The binder covers a mostly helical surface on an ImmA/IrrE family metallo-endopeptidase from Bacilli. This surface runs along the target's N-terminal helix, across a patch of aromatic and aliphatic side chains, and out to a loop and a helix bearing acidic residues. The binder is a 67-residue minibinder that meets it with two helices.

Target sequence: MTIQKLIKETVDRIYSAFEIPRHQPINLDEFLNTLNIQLHESEELIYEGKIEKDYNDNTIITIKYNHNEGRRRFTIAHELGHYFLHFNDEDKEFKDSVFYRSLEYNDEEIEANEFAANLLMPEEEYKVFAENNAYNQESNTYDIEKIAEYFIVSRQAAIYRGKNLNVFR

Starting binder: LKVEFDPSKGVEPEYNRGMAIIVAAIRAARALGGEERGRTLPEKIRALREFVRAVLRHLREERRARQ

Here is the predicted structure of the unmutated complex.
């Protein structure tokens, strides 16, 4: 029915097909290696990310370098969203050019973000971890930093995910 | 294809079409997994990507036609 549901089911299928453990944050380096995707990081990239095929038909993802591991992981997962949802193998490259004002009407960027959120913070695992490990019954609050640390994402991404999933009481 | 979650006339046609697309996508992914027993993982991933892109394009076109 919804694009969001299609993306969630796609990510769930990926986890099953690759036998990715769900009780821990996904190992992106191992996942990229299994996909035979090369990751390059550049401080000089004017795009947020790029997917391309080299002369030998190898898939290369290039991202803008980021010191923050949680933001780096989300950027990688975002480009993987483009790889799975948008990149046509007959094209030589796909450029993610969100630098000059994001448009909320850009369906591909919204879909890639939804893919990244599902890949890094699966719905079921997020809900279980938040309730069992991050919820404080006395204050009726959630320890966002603990959620972000567990999934290895930014605090902002963990908040957004919790709100989007209707987790927070 | 059997769609049993709406045996009643009381469910809106647009809802049923959306659910039918999602159910078809799930069933095709399962069949690709089963029928792909002889395929390599890269081949299975290519098939999944092509299928998901086609369904996604269709869902976008449906949404735009309603505006």
């Amino acid at each position: 029915m919804t694009i969001q549901k299609l993306i969630k089911e796609t990510v769930d299928r990926i986890y099953s097909a690759f036998e990715i453990p769900r009780h821990q944050p996904i190992n992106l380096d191992e996942f990229l290696n299994t996909l035979n995707i090369q990751l390059h990081e550049s401080e000089e990239l004017i795009y947020e990310g790029k997917i391309e095929k080299d002369y030998n038909d190898n898939t290369i993802i290039t991202i803008k370098y980021n010191h923050n591991e949680g933001r780096r992981r989300f950027t990688i997962a975002h480009e993987l969203g483009h790889y799975f949802l948008h990149f046509n193998d007959e094209d030589k490259e796909f450029k993610d050019s969100v630098f000059y004002r994001s448009l909320e009407y850009n369906d591909e960027e919204i879909e890639a973000n939804e893919f990244a959120a599902n890949l890094l913070m699966p719905e079921e695992e997020y809900k279980v971890f938040a309730e069992n490990n991050a919820y404080n019954q006395e204050s009726n609050t959630y320890d966002i930093e603990k959620i972000a640390e567990y999934f290895i994402v930014s605090r902002q991404a963990a908040i957004y995910r919790g709100k989007n999933l209707n987790v927070f009481r | 294809l059997k769609v049993e979650f709406d045996p009643s006339k009381g469910v809106e046609p647009e809802y049923n079409r959306g659910m039918a697309i999602i159910v078809a996508a799930i069933r095709a992914a399962r069949a690709l997994g089963g029928e792909e027993r002889g395929r390599t993982l890269p081949e299975k991933i290519r098939a999944l990507r092509e299928f998901v892109r086609a369904v996604l394009r269709h869902l976008r076109e449906e949404r735009r036609a309603r505006q």

Every structure and binding outcome here is a computer prediction, not a measurement. Each variant makes replacements in the reference, the best binder so far, and is compared with it.

Q: Is Ile22 to Thr with Arg53 to Thr an upgrade or a downgrade for binding?

A: Neither; the prediction is a sideways move. Position 22 loses its contact with target Met1. Arg53 lies against target Leu85, His86 and Asn88 and hydrogen-bonds to the Phe87 backbone, whereas Thr53 bonds to the Leu85 backbone, which may compensate. The starting binder remains the reference.

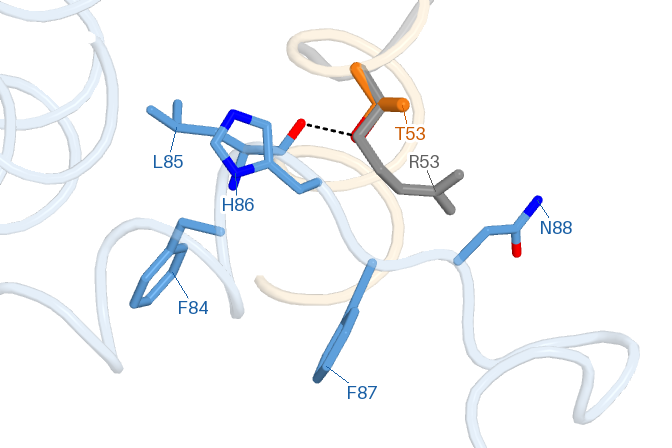
Arg53 to Thr beside target residues Phe84 through Asn88, with the old side chain gray, the new one orange and the target blue. Here and below, any dashes link polar atoms that lie close in one sampled model; the discussion ignores those that don't recur across predictions.

Q: Does Arg49 to Met with Arg63 to Ile weaken or strengthen the association?

A: It greatly weakens the predicted association. Arg49 rests against target Tyr83 and Phe84, hydrogen-bonds to the backbones of Tyr83 and Phe87, and forms a salt bridge with Asp89. Arg63 only grazes target Ile3. The variant cannot be placed reliably, but Arg49 looks the costlier loss.

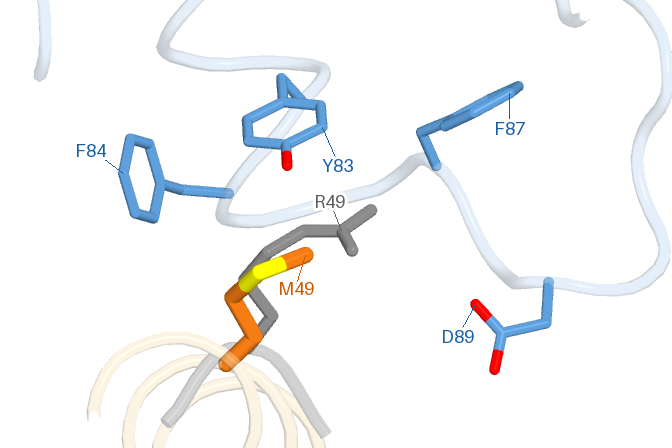
Arg49 to Met, with target Tyr83, Phe84, Phe87 and Asp89.

Q: Should we prioritize Arg49 to Met alone?

A: No; predicted binding falls steeply, so this replacement suffices to do the damage. Methionine still touches target Tyr83 and Phe84 but loses the hydrogen bonds and salt bridge. Nonpolar contact apparently cannot stand in for them.

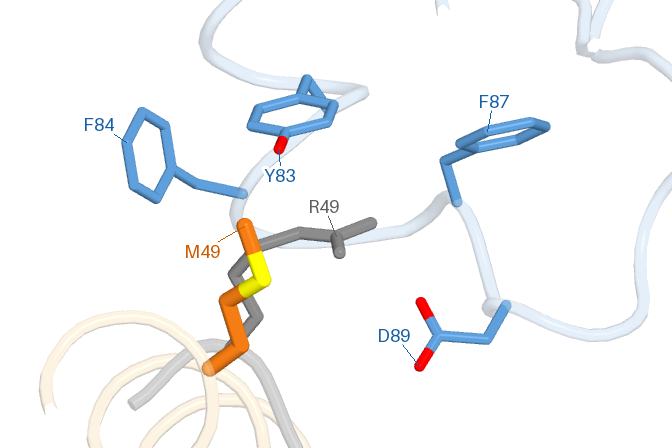
Arg49 to Met among target Tyr83, Phe84, Phe87 and Asp89.

Q: Is Tyr15 to His a step up or a step down?

A: Neither; computed binding stays level. In this pose, neither side chain makes lasting contact with the target from its place in the first helix.

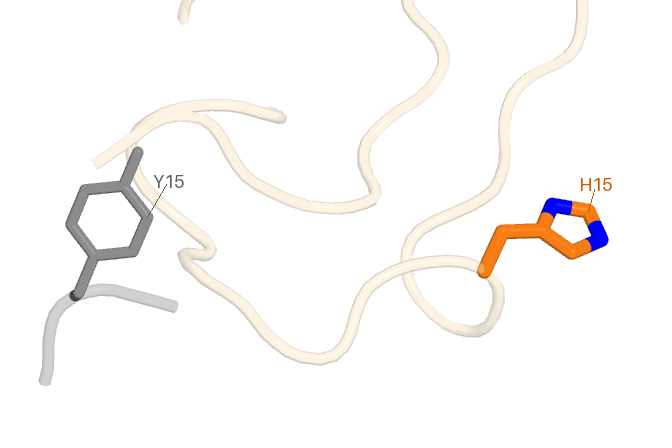
Tyr15 to His, with the old binder laid onto the new pose and no target residue near enough to draw.

Q: Does Glu4 to Asp with Arg46 to Lys loosen or tighten the complex?

A: It is predicted to do neither. Loop position 4 has no stable target contact either way. In the second helix, Arg46 forms a salt bridge with target Asp89, which lysine merely brushes, so that bridge seems dispensable.

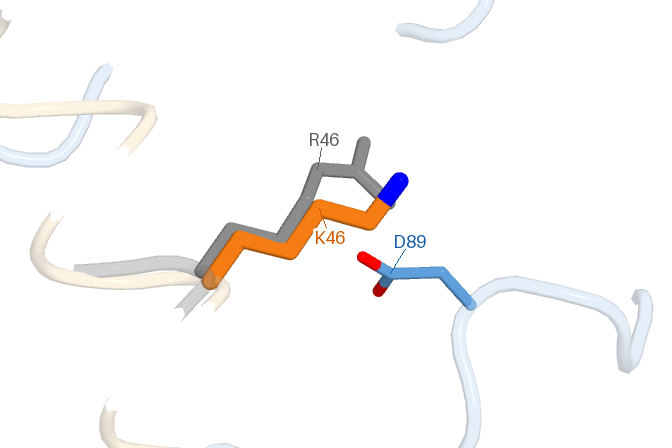
Arg46 to Lys beside target Asp89.

Q: Does Glu14 to Ser with Ile45 to Leu deserve priority?

A: Not particularly; expected binding is about the same. Position 14 stays off the interface. Leu45 keeps isoleucine's contacts with target Phe18 and Leu35 and adds Phe84, suggesting that this hydrophobic patch accepts either shape. Neither replacement is kept.

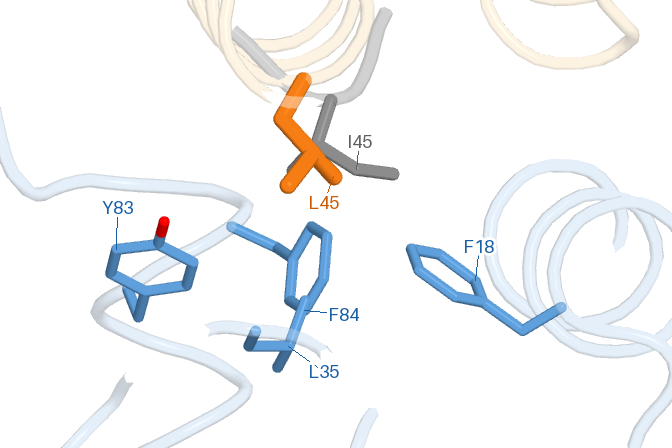
Ile45 to Leu, with target Phe18, Leu35, Tyr83 and Phe84.

Q: Is Arg53 to Phe an upgrade or a downgrade?

A: A predicted downgrade. The ring touches target His86 but gives up Leu85, Asn88 and the hydrogen bond to the Phe87 backbone. Since the tolerated threonine also bonds to backbone here, this position probably benefits from a hydrogen-bond donor.

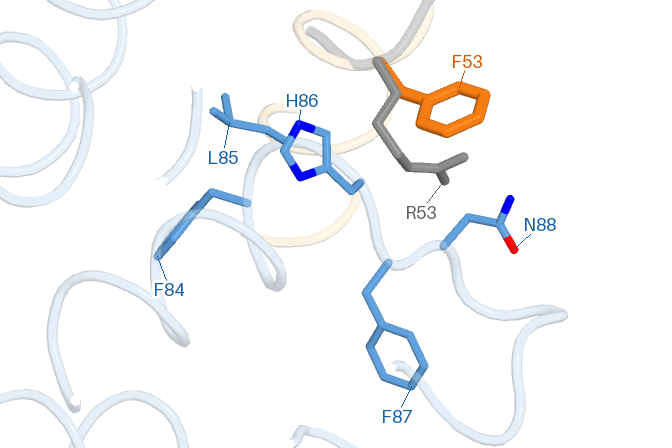
Arg53 to Phe along target residues Phe84 through Asn88.

Q: Does Arg49 to Ile with Arg60 to Tyr weaken or strengthen binding?

A: It sharply weakens modelled binding. Like methionine, Ile49 keeps contact with target Tyr83 and Phe84 without arginine's polar bonds. Farther along the second helix, Arg60 hydrogen-bonds to target His86 and pairs with Glu111, while Tyr60 leans on Glu111 and hydrogen-bonds to it. Position 49 is the likelier cause, though this pair cannot settle it.

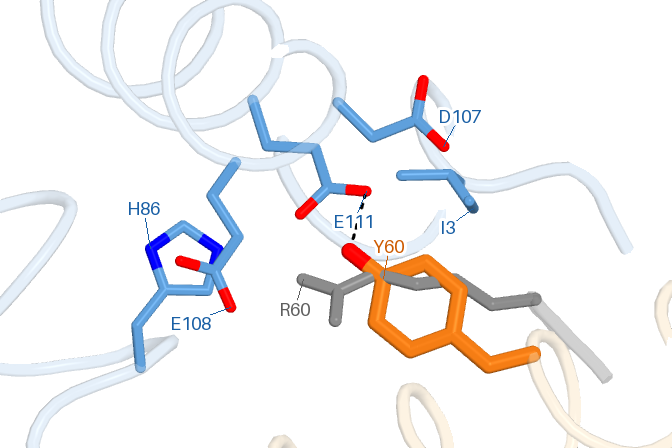
Arg60 to Tyr near target His86, Asp107 and Glu111.

Q: Should we prioritize Gly33 to Pro when choosing binders to make?

A: There is no particular reason to; predicted binding hardly moves. Neither residue holds onto the target, and this binder loop seems to tolerate the stiffer proline.

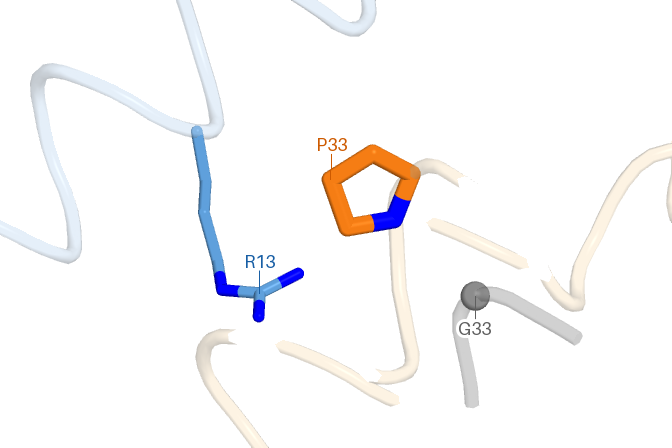
Gly33 to Pro near target Arg13, with the old binder laid onto the new pose.

Q: Is Arg49 to His an upgrade or a downgrade?

A: A large downgrade in computed binding. No reliable pose emerges, so the new contacts are unknown. Histidine is shorter and mostly neutral, and plausibly cannot reach both the target's backbone and its Asp89 as arginine does.

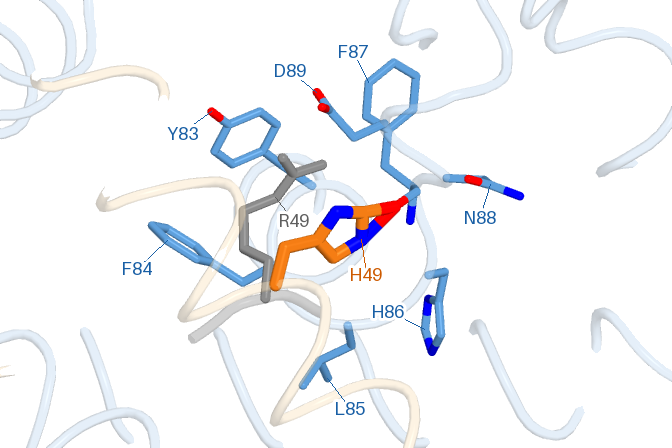
Arg49 to His beside target residues Tyr83 through Asp89.

Q: Does Arg49 to Gln with Arg60 to Tyr weaken or strengthen the association?

A: It weakens the predicted association. Tyr60 again engages target Glu111. Gln49 keeps the hydrogen bond to the target's Tyr83 backbone and touches Phe84, but loses Phe87 and Asp89. The surviving bond may explain why this pair suffers less than the isoleucine pair.

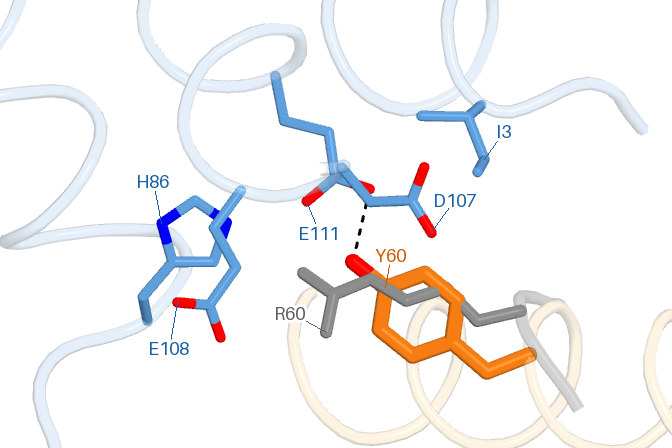
Arg60 to Tyr, with target Ile3, His86 and Glu111.

Q: Should Arg49 to Glu get priority?

A: No; expected binding drops heavily. The variant has no dependable pose, but a negative charge in place of the arginine that pairs with target Asp89 would probably be repelled. A carboxylate also cannot donate hydrogen bonds to backbone carbonyls.

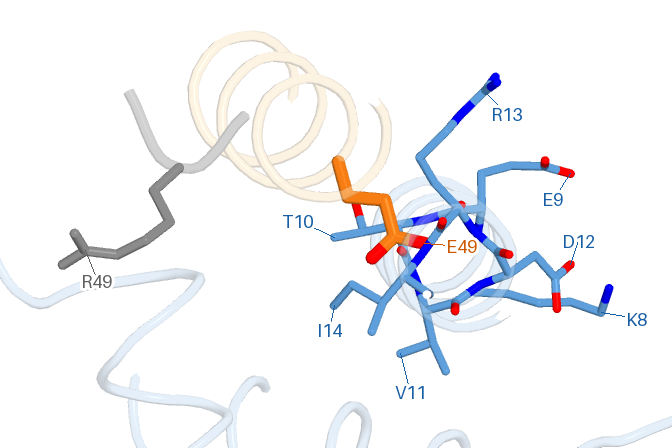
Arg49 to Glu, with the variant laid onto the earlier design's pose and target residues Lys8 through Ile14 drawn.

Q: Is Arg60 to Tyr by itself an upgrade or a downgrade?

A: Neither, by prediction. Tyrosine trades the bond to target His86 and the salt bridge with Glu111 for a hydrogen bond to Glu111 and contact with it and Asp107. This points to position 49 as the source of the losses in both earlier Tyr60 pairs. The reference is still the starting binder.

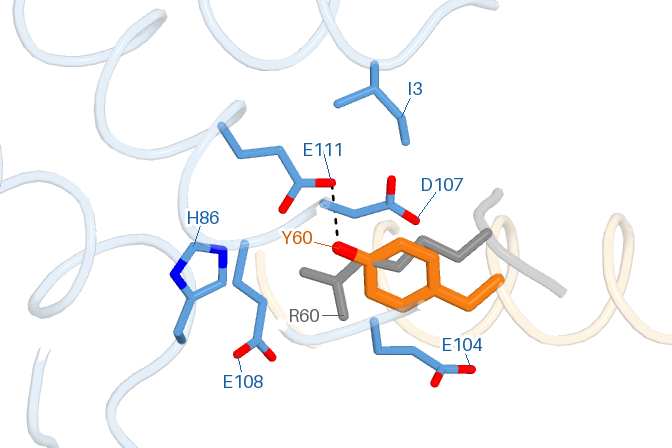
Arg60 to Tyr among target His86, Glu104, Asp107 and Glu111.

Q: Does Ile22 to Tyr with Ile45 to Leu weaken or strengthen the association?

A: It greatly strengthens the predicted association, and this variant becomes the reference. Leu45 adds target Tyr83 and Phe84 to the existing Phe18 and Leu35 contacts. Tyr22 gives up isoleucine's contact with target Met1 and finds no steady partner.

The pose also shifts. Binder Val11 and Glu12 now reach target Met1, Glu12 forms a salt bridge with target Lys5, and binder Leu41 leaves target Phe18. The gain may come from this reseating, but the pair alone cannot tell us which replacement drives it.

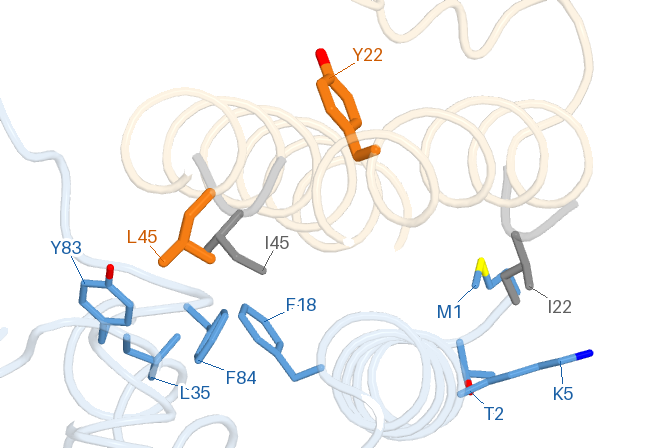
Ile45 to Leu and Ile22 to Tyr, with target Met1, Lys5, Phe18, Leu35, Tyr83 and Phe84.

Q: Should we prioritize Arg30 to His with Leu59 to Tyr?

A: No; modelled binding falls far below the new reference. In the shifted pose, Arg30 of the first helix hydrogen-bonds to the backbones of target Ala17 and Phe18, lies against Phe18 and forms a salt bridge with Glu19. His30 only skims target Arg13. Tyr59 retains leucine's contacts with target Met1, Ile3 and Leu6, so losing Arg30 is the likelier cause, although tyrosine's bulk could contribute.

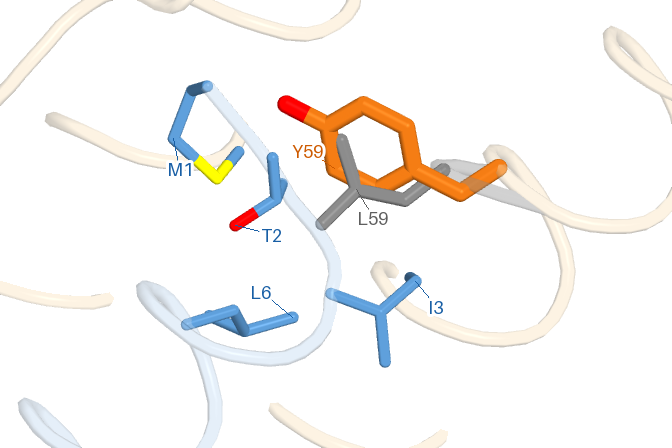
Leu59 to Tyr beside target Met1, Thr2, Ile3 and Leu6.

Q: Is Tyr22 to Ile, with Leu45 retained, an upgrade or a downgrade?

A: A predicted downgrade, so Tyr22 stays. Neither side chain steadily touches the target, yet binder Glu12 loses its bridge to target Lys5, and binder Leu45 loses target Phe18. Tyrosine therefore contributes in this background, perhaps indirectly through how the helices sit.

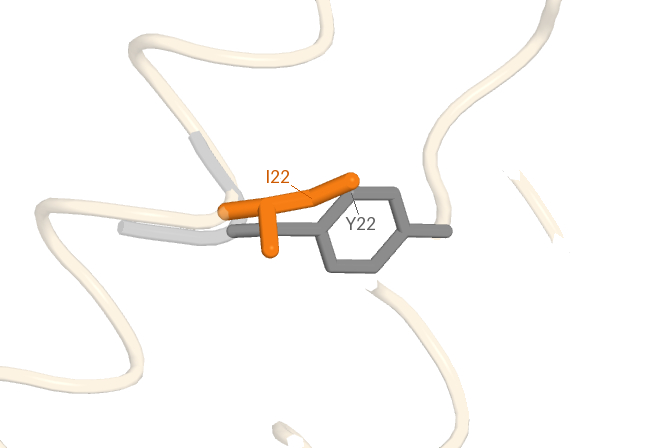
Tyr22 to Ile, with no target residue close enough to draw.

Q: Does Pro13 to Ala weaken or strengthen the association?

A: It strengthens the computed association, and Ala13 joins the reference. Position 13 has no lasting target contact before or after, but binder Val23 gains contact with target Ser16, and binder Arg53 settles against target Phe87. Alanine may favor a more regular first helix, though the contacts do not establish this.

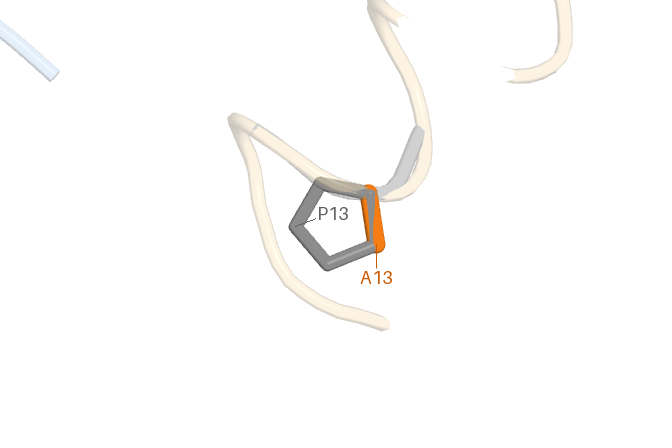
Pro13 to Ala, with no target residue in drawing range.

The best design overall carries Pro13 to Ala, Ile22 to Tyr and Ile45 to Leu. Its predicted binding is far better than the starting binder's, and its interface is modelled with confidence.

Final binder: LKVEFDPSKGVEAEYNRGMAIYVAAIRAARALGGEERGRTLPEKLRALREFVRAVLRHLREERRARQ

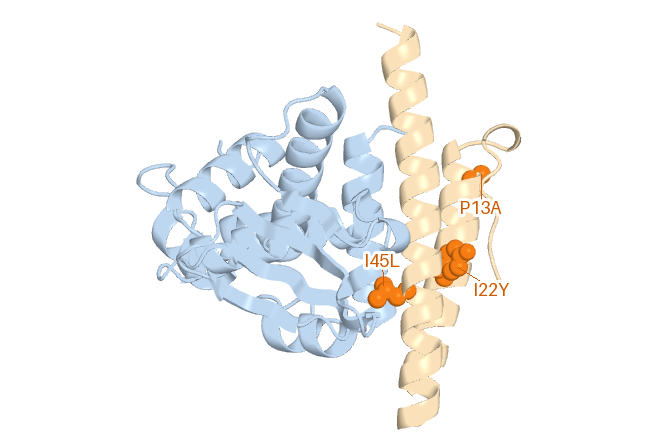
The final complex, with the target pale blue, the binder pale orange and the side chains that differ from the start as orange spheres.

What does this target want from a binder? The predictions most clearly favor arginine at binder position 49, where it joins target Asp89 and the backbones of Tyr83 and Phe87. Along the same helix, they favor an aliphatic residue at 45 for the patch around target Phe18 and Phe84, and a hydrogen-bond donor at 53. Binder Val52, Val55, Leu56 and Leu59 cover the target's N-terminal helix, though none is tested alone. Position 46 tolerates lysine, and position 60 tyrosine.

On the binder's first helix, the predictions favor Ala13 and Tyr22, which seem to act indirectly, and probably Arg30 facing target Glu19. They argue against phenylalanine at 53, against combining His30 with Tyr59, and above all against trading Arg49 for a nonpolar, neutral or acidic side chain.